Mutating a minibinder against HypA

The target is the hydrogenase maturation factor HypA from Epsilonproteobacteria.

Target sequence: MHELSIVQSMMKIVEKASQGKEVKKLVVKIGKMSGIEPHFLKESFDFFKEGTVCETAEMEIIEVDVRIKCFGCGNESDIKGFDFHCPVCGSEKTKIIAGEEMHIEYIEVKE

Starting binder sequence: QYKIIKIYSDYKIEGDILIIRTRKETDDGEVKEKEVEKDYDEEFREKIPLIVLEVAEEFLDEL

This is the structural model for those sequences.
Amino acid sequence: MHELSIVQSMMKIVEKASQGKEVKKLVVKIGKMSGIEPHFLKESFDFFKEGTVCETAEMEIIEVDVRIKCFGCGNESDIKGFDFHCPVCGSEKTKIIAGEEMHIEYIEVKE
Amino acid sequence: QYKIIKIYSDYKIEGDILIIRTRKETDDGEVKEKEVEKDYDEEFREKIPLIVLEVAEEFLDEL
């Protein structure tokens, strides 16, 4: 698990999107199944941001719930925890289709 | 004094294909987006999030 590596990748995107202008806020989506701890990601960002366009920025994290697709009934459902049975029909033939995200949602850039 | 730049990404696995969509939207209503298809290999599932970030970076380079 390499939160610093993820921060470095995100910083490249932010620098390009901001065109070198000051960034006030970076909002990211982190899936509950991503393997990334939001607290550690935010600490890594705060450590790395000095001397960058994000030096004074705040990272805000949106956690994304796990979503499954059921092959027993075809429905897609949000689930809590790690019980991957379909909540509609009870089938165990499901796949995770969301909840593994780690990407940027938006940035706020000074004009 | 601040503007919002949305950089929206998601992905979907359909069989042996990983489909990645990246969208950039600015306050002035300009929207740019791209869809990329890659071969999906279960062995690389853990790397998908980093691949999505790389695709987003490449998308921005093309704009």

All structures and binding effects described here are computed predictions, not measurements.

What does Q1E+K6T+Y11N do to the starting binder? Its Q1 makes a backbone hydrogen bond with HypA's E111, K6 rests against HypA's Y106, and Y11 grazes HypA's E100.

Prediction: Modelled affinity decreases, so the starting design remains the current lead. The backbone bond survives, but T6 only brushes the target and N11 has no lasting contact. The shorter side chains may give up useful packing.

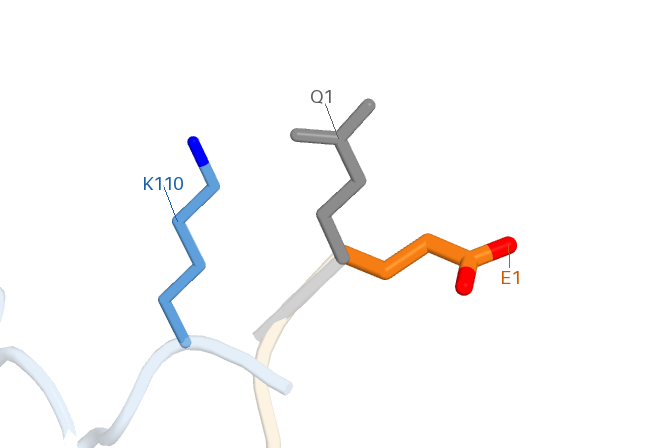
Q1E near HypA's K110, with the old side chain in gray, the new one in orange and the target in blue. The close-ups each come from a single predicted structure, whose polar contacts are dashed; the discussion ignores those that don't recur across predictions.

How does Y8R+S9Y+A56V fare? Y8 lies against target E105, the binder's S9 hydrogen-bonds to target H103, and A56 just reaches target I13.

Prediction: This variant is expected to be a weaker binder. R8 gains a salt bridge to E105 and V56 settles onto I13, but Y9 loses the bond to H103. A bulky ring may fit poorly at position 9.

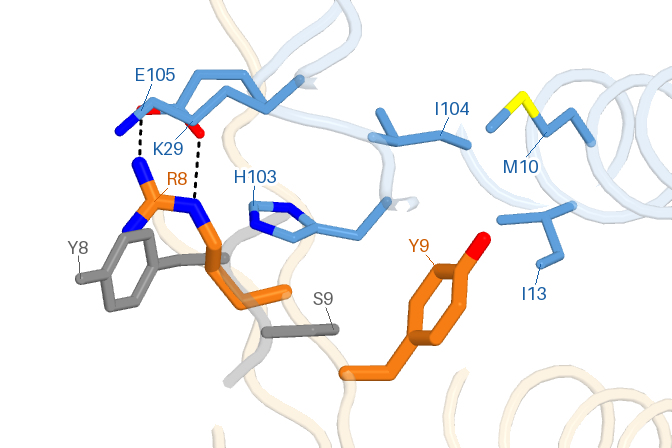
S9Y+Y8R with HypA's M10, H103, I104 and E105.

What about I4T+Y8W+P49H? On the binder's first strand, I4 and Y8 touch target Y106 and E105 respectively, while P49 in its helix meets target M102.

Prediction: Computed affinity increases, and this variant becomes the current lead. H49 keeps the M102 contact and adds a hydrogen bond to the backbone of target S34, which proline's side chain cannot make. T4 still touches Y106, and W8 only skims the target. The new bond is a plausible cause, though the three mutations are not tested separately.

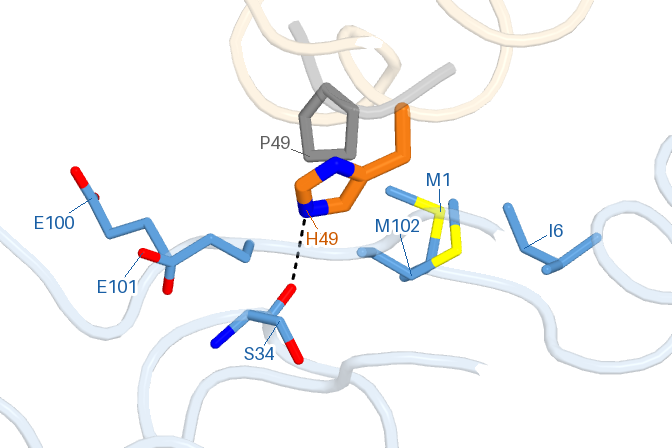
P49H with HypA's I6, S34, E100 and M102.

What happens when I7W+H49I+D61Y is added? I7 touches target I13 and A17 and pairs its backbone with target E105. H49 bonds to target S34, and D61 forms a salt bridge with target K16.

Prediction: Expected affinity drops sharply. All three new side chains find packing partners, but the E105 pairing, the S34 bond and position 61's salt bridge disappear. Extra hydrophobic surface seems a poor trade for these polar links.

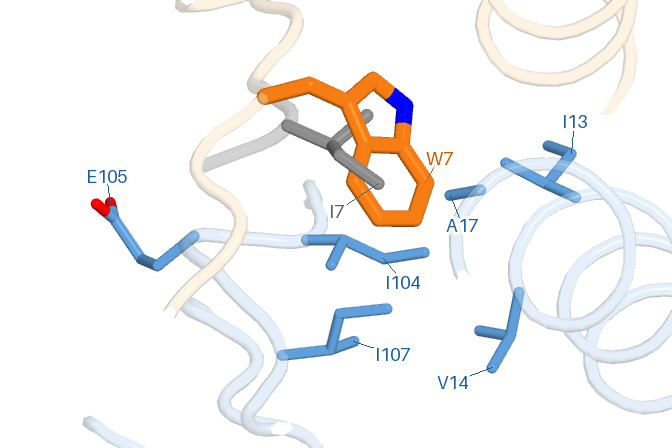
I7W among HypA's I13, A17, I104, E105 and I107.

Does L18I+A56V+E57D change anything? L18 has no stable contact with HypA, A56 sits against target I13, and E57 lies along target K12 and K16, forming a salt bridge with the latter.

Prediction: A stronger binder is expected, and all three mutations join the current lead. D57 keeps the salt bridge, I18 stays off the interface, and the binder's I7 gains contact with target I107. Valine may cover the hydrophobic I13 better than alanine does. If so, its companion mutations outweigh that benefit in Y8R+S9Y+A56V.

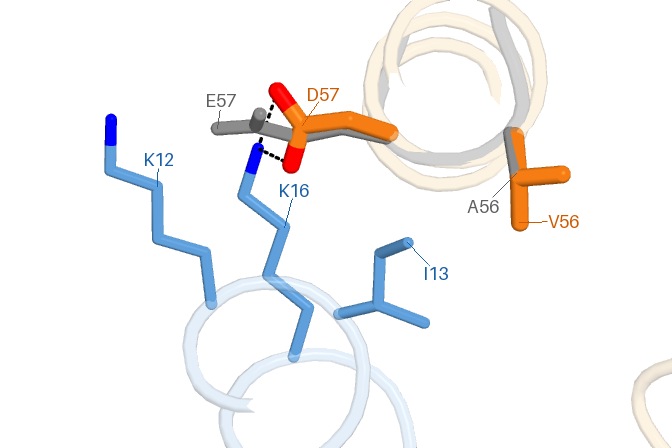
E57D+A56V facing HypA's K12, I13 and K16.

Where does Q1N+K6R+E14R take the design? Q1 pairs with the backbone of target E111, K6 leans on target Y106, and E14 has no regular partner on HypA.

Prediction: Modelled affinity is essentially unchanged, and the current lead stays. N1 and R6 reproduce the old contacts, probably because a backbone bond needs no particular side chain and arginine resembles lysine in reach and charge.

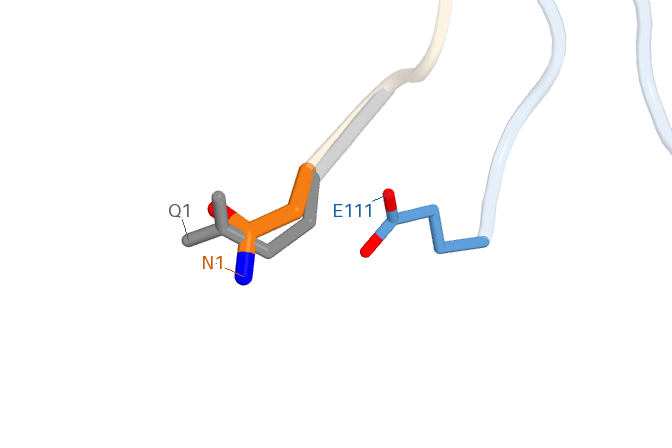
Q1N beside HypA's E111.

What is the effect of Y2E+E46W+L50A? Y2 hydrogen-bonds to target E22 and nestles against target K24, V109 and K110. E46 grazes target H2, and L50 covers target S5 and I6.

Prediction: The variant is expected to be a much weaker binder. E2 loses the tyrosine's contacts and puts a negative charge near target E108, while A50 no longer holds onto HypA. Repulsion and lost packing probably both contribute.

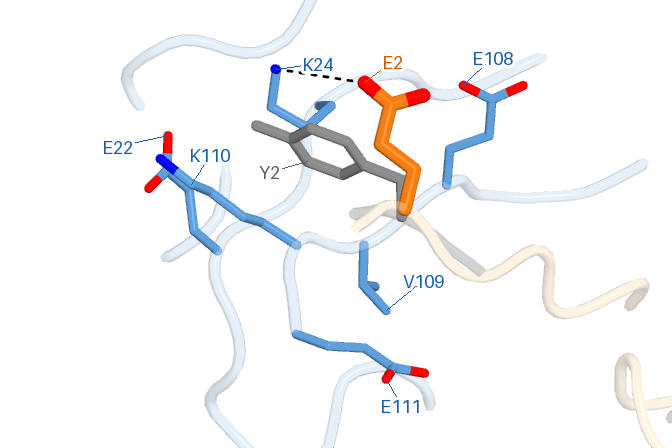
Y2E with HypA's E22, K24, E108, V109 and K110.

How about R45N+E46L+L60R? R45 forms a salt bridge with target E100, E46 lightly touches target H2, and L60 rests on target I13 and K16.

Prediction: Computed affinity decreases greatly. N45 loses the salt bridge, and R60 shifts to target A17. Likely costs are the missing charge pair and the placing of a positive side chain in a hydrophobic spot beside K16.

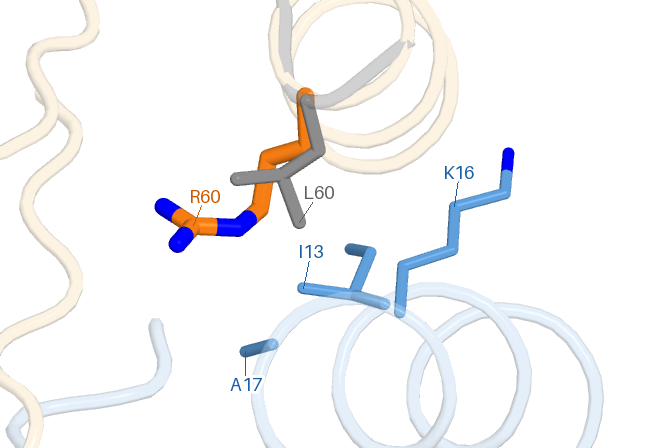
L60R near HypA's I13, K16 and A17.

What follows from T4M+I5T+L60V? T4 touches target Y106. I5 pairs with the backbone of target I107 and contacts both I107 and V109, while L60 meets target I13 and K16.

Prediction: Much weaker binding is expected. M4 stays on Y106 and T5 keeps the backbone bond, but T5 loses V109 and V60 trades I13 for target A17. This suggests that smaller residues at 5 and 60 leave hydrophobic surface poorly covered.

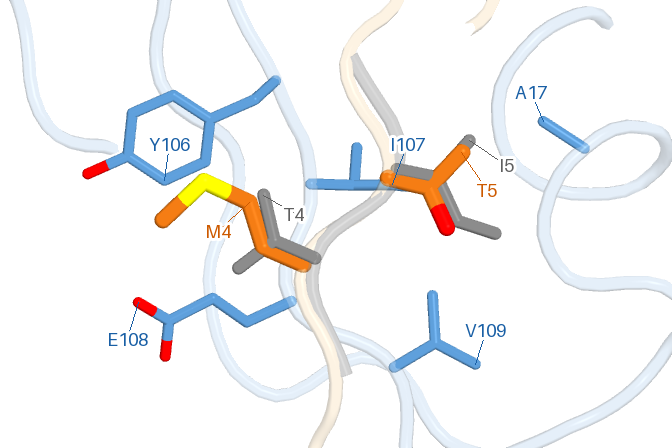
I5T+T4M alongside HypA's Y106, I107 and V109.

What if T4I+V56A+D57E restores three starting residues? In the current lead, T4 contacts target Y106, V56 contacts target I13, and D57 pairs its charge with target K16.

Prediction: Expected affinity decreases. The restored residues keep those partners, but the binder's I7 loses its packing against target I13, A17 and I107. V56 may help hold this cluster together, although its effect is not isolated.

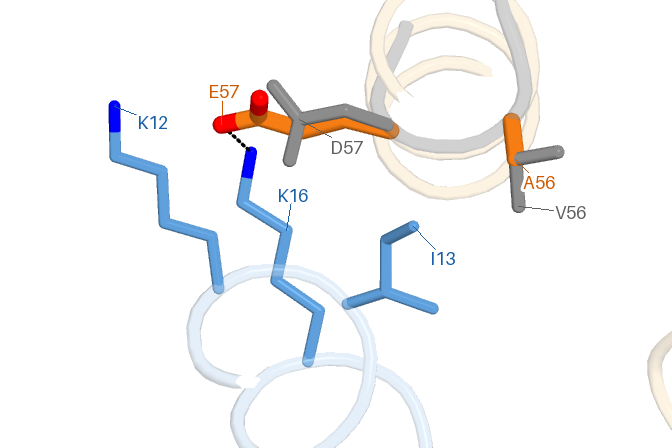
D57E+V56A opposite HypA's K12, I13 and K16.

How does Q1K+E46L+V56W compare? Q1 bonds to the backbone of target E111, E46 skims target H2, and V56 sits on target I13.

Prediction: This is expected to be a far weaker binder. K1 and W56 retain their partners and L46 loses its faint contact. Elsewhere, the binder's I7 loses I13, and H49 loses target S34 and I36. Tryptophan may be bulky enough to displace the helix.

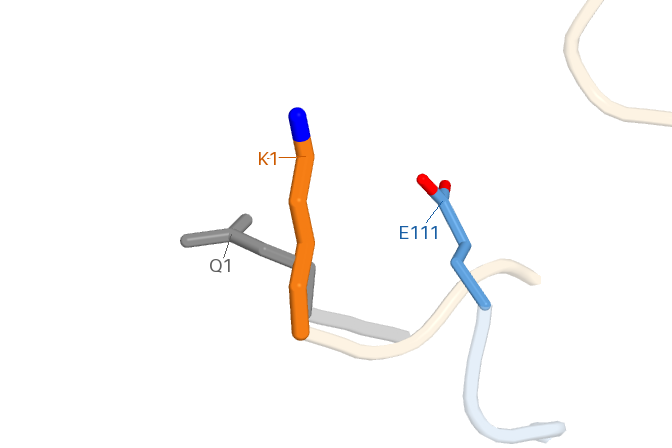
Q1K next to HypA's E111.

What does Q1G+E54Q+D57E bring? Q1 has its backbone bond to target E111, E54 has no persistent contact, and D57 has its salt bridge to target K16.

Prediction: Computed affinity holds about level, so the current lead is kept. G1 makes the backbone bond with no side chain at all. E57 gives up the salt bridge but lies against target K12 and I13, which may compensate.

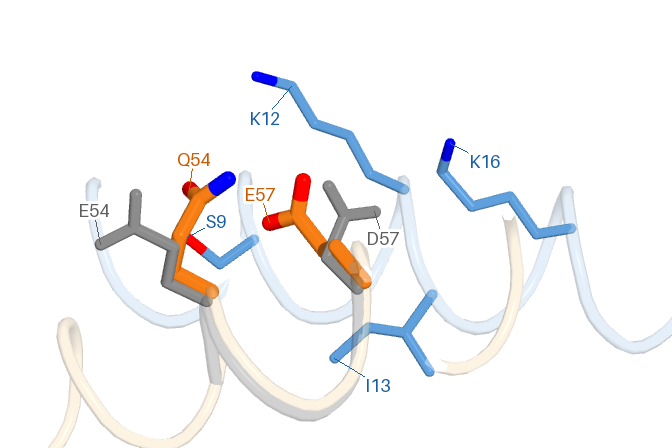
D57E+E54Q with HypA's S9, K12, I13 and K16.

And Q1D+K3Y+S9Q? Q1 and K3 pair with the backbones of target E111 and V109 respectively, with K3 near the like charge of target K21. The binder's S9 now only brushes target H103 and I104.

Prediction: A weaker binder is expected. Both backbone bonds persist, Y3 adds packing, and Q9 hydrogen-bonds to H103 and I104, so the local contacts do not explain the decline. The cost may lie at the binder's I7, which loses target I13 and I107.

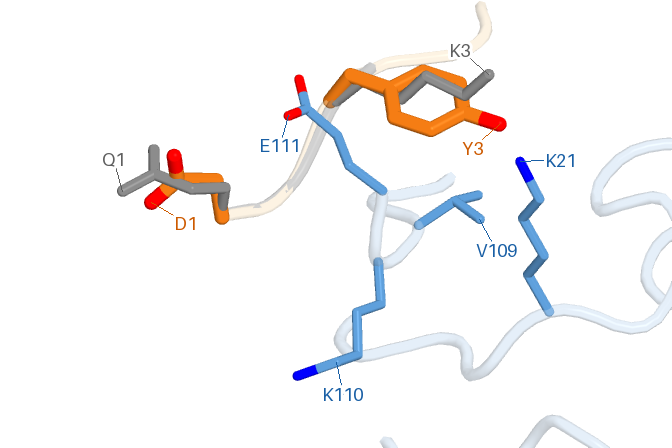
K3Y+Q1D with HypA's K21, V109, K110 and E111.

What comes of I7L+S9L+L53M? I7 fits against target I13, A17 and I107, and the binder's S9 grazes target H103 and I104. L53 sits among HypA's I6, S9, M10, I13 and M102.

Prediction: Modelled affinity falls steeply. L9 rests on H103, but L7 loses I13 and I107, M53 loses M10, and the binder's H49 lets go of target S34 and I36. Side-chain shape seems to matter here, beyond being hydrophobic.

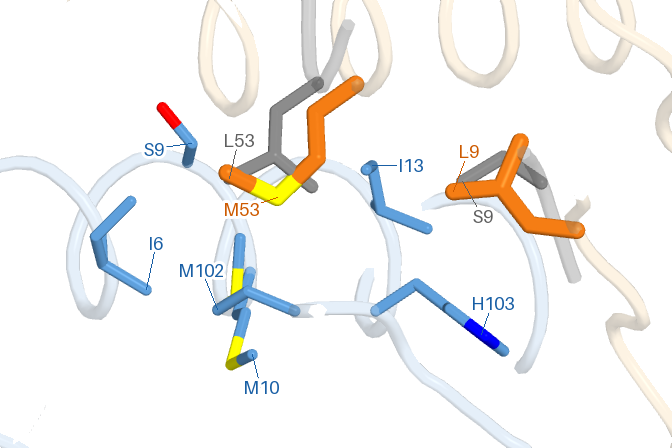
L53M+S9L with HypA's I6, M10, I13, M102 and H103.

How does the design respond to K3Y+S9T+L53W? K3 pairs with target V109, the binder's S9 lies near target H103, and L53 occupies the patch around target M10 and M102.

Prediction: Binding is expected to be much weaker. Y3 adds packing, T9 bonds to H103, and W53 keeps leucine's partners while bonding to the M102 backbone. However, the binder's I7 loses target I13 and I107, and H49 loses its bond to target S34. The large ring may wedge the surfaces apart.

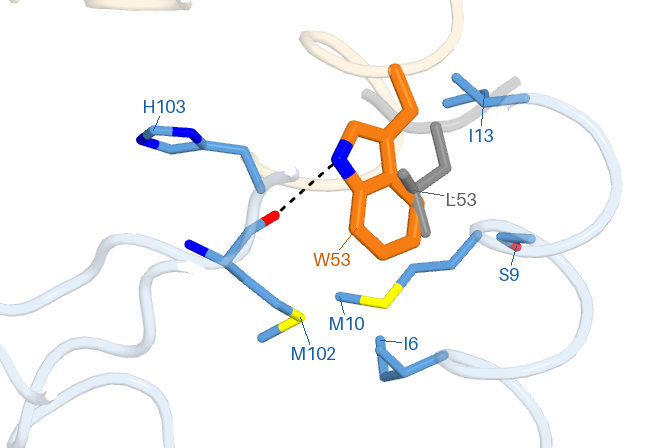
L53W among HypA's I6, S9, M10, I13 and M102.

What about K6F+E46N+L53F? K6 lies on target Y106, E46 just reaches target H2, and L53 spans the patch from target I6 and I13 to M102.

Prediction: Computed affinity goes down. F6 and N46 keep similar contacts, but F53 exchanges M102 for target H103, and the binder's H49 loses target I36. An aromatic ring probably fits this site less well than leucine.

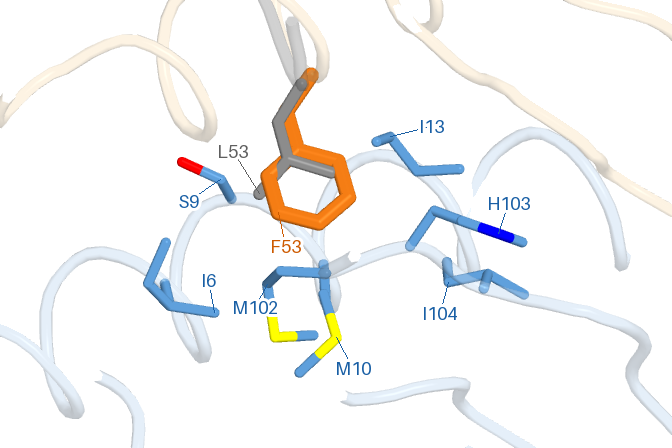
L53F with HypA's I6, M10, I13, M102 and H103.

Where does I7F+W8A+L50E land? I7 contacts target I13, A17 and I107, W8 skims target H103 through E105, and L50 covers target S5 and I6.

Prediction: A large decrease in affinity is expected. F7 keeps isoleucine's partners, A8 falls out of contact, and E50 hydrogen-bonds to S5. A charge against the hydrophobic I6 may cost more than that bond returns, and removing tryptophan could also matter.

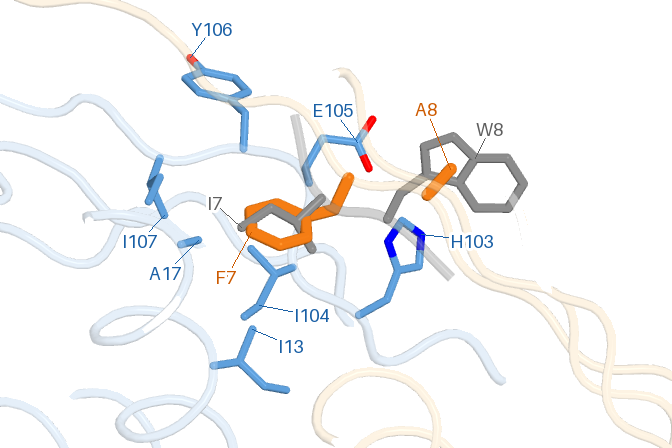
I7F+W8A with HypA's I13, A17, I104, E105 and I107.

What happens with Q1S+T4Y+I7F? Q1 bonds to target E111, T4 touches target Y106, and I7 lies between target I13, A17 and I107.

Prediction: About the same affinity is expected, and the current lead stands. S1 keeps the backbone bond, Y4 adds a hydrogen bond to target E108, and F7 swaps I13 for target I104. Phenylalanine appears tolerable at 7, unless a gain from Y4 masks its cost.

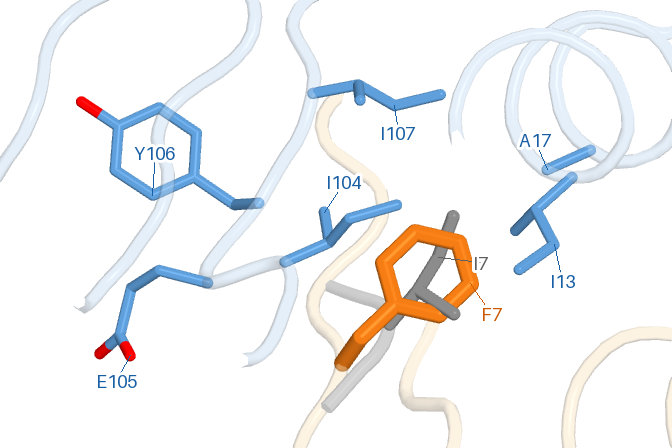
I7F near HypA's I13, A17, I104 and I107.

How does Q1F+Y2R+D61L turn out? Q1 pairs with target E111, Y2 engages target E22, K24, V109 and K110, and D61 forms a salt bridge with target K16.

Prediction: The variant is expected to be a weaker binder. F1 keeps the backbone bond. R2 gains a salt bridge to target E108 but loses E22, V109 and K110, and L61 touches K16 without pairing its charge. The new bridge apparently cannot cover these losses.

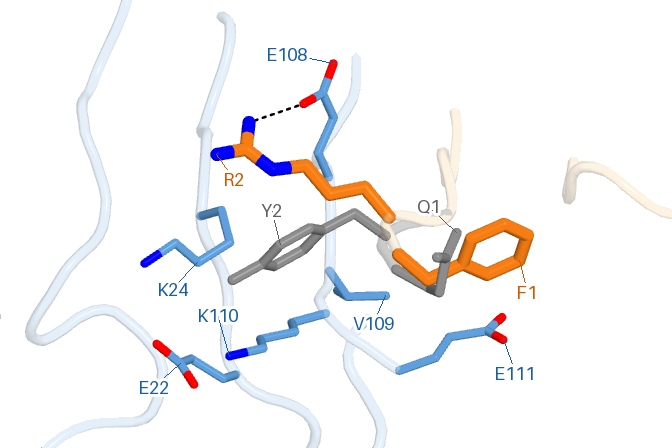
Y2R+Q1F with HypA's E22, K24, E108, V109, K110 and E111.

The best design overall therefore carries I4T+Y8W+L18I+P49H+A56V+E57D. It is predicted to bind far more strongly than the starting design, and its interface is modelled with confidence.

Final binder sequence: QYKTIKIWSDYKIEGDIIIIRTRKETDDGEVKEKEVEKDYDEEFREKIHLIVLEVVDEFLDEL

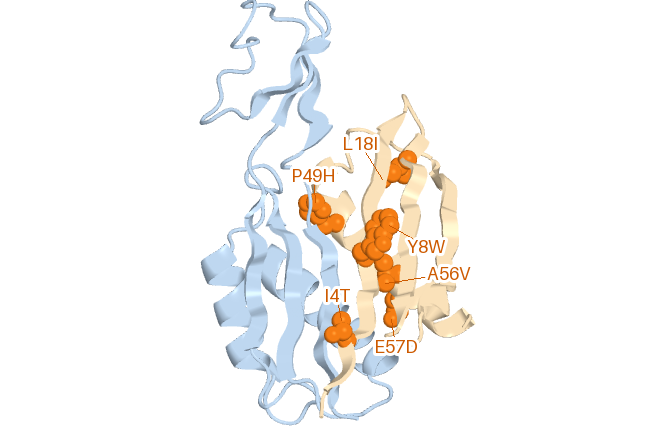
The final complex, with HypA in pale blue, the binder in pale orange and side chains that differ from the start as orange spheres.

For HypA, the predictions favor a binder that lays a strand along the target's last strand and a helix against its first helix. Binder positions 1, 3, 5 and 7 make backbone bonds to target E111, V109, I107 and E105. Position 1 accepts several side chains, whereas tyrosine is favored at 2 for combined packing and hydrogen bonding, and isoleucine at 5 and 7 for the hydrophobic surface around target I107.

On the binder's helix, the favored pattern is leucine at 50, 53 and 60 and valine at 56, together covering target I6, M10 and I13. Polar links flank them: H49 bonds to the backbone of target S34, R45 pairs with target E100, and acidic residues at 57 and 61 face target K16.

Because the mutations come in groups, these preferences are inferences. The predictions argue against aromatic bulk at binder positions 53 and 56, smaller or charged residues at 50 and 60, a small polar residue at 5, and a negative charge at 2. They also tend to disfavor new contacts that come at the expense of the binder's I7 packing or its H49 hydrogen bond.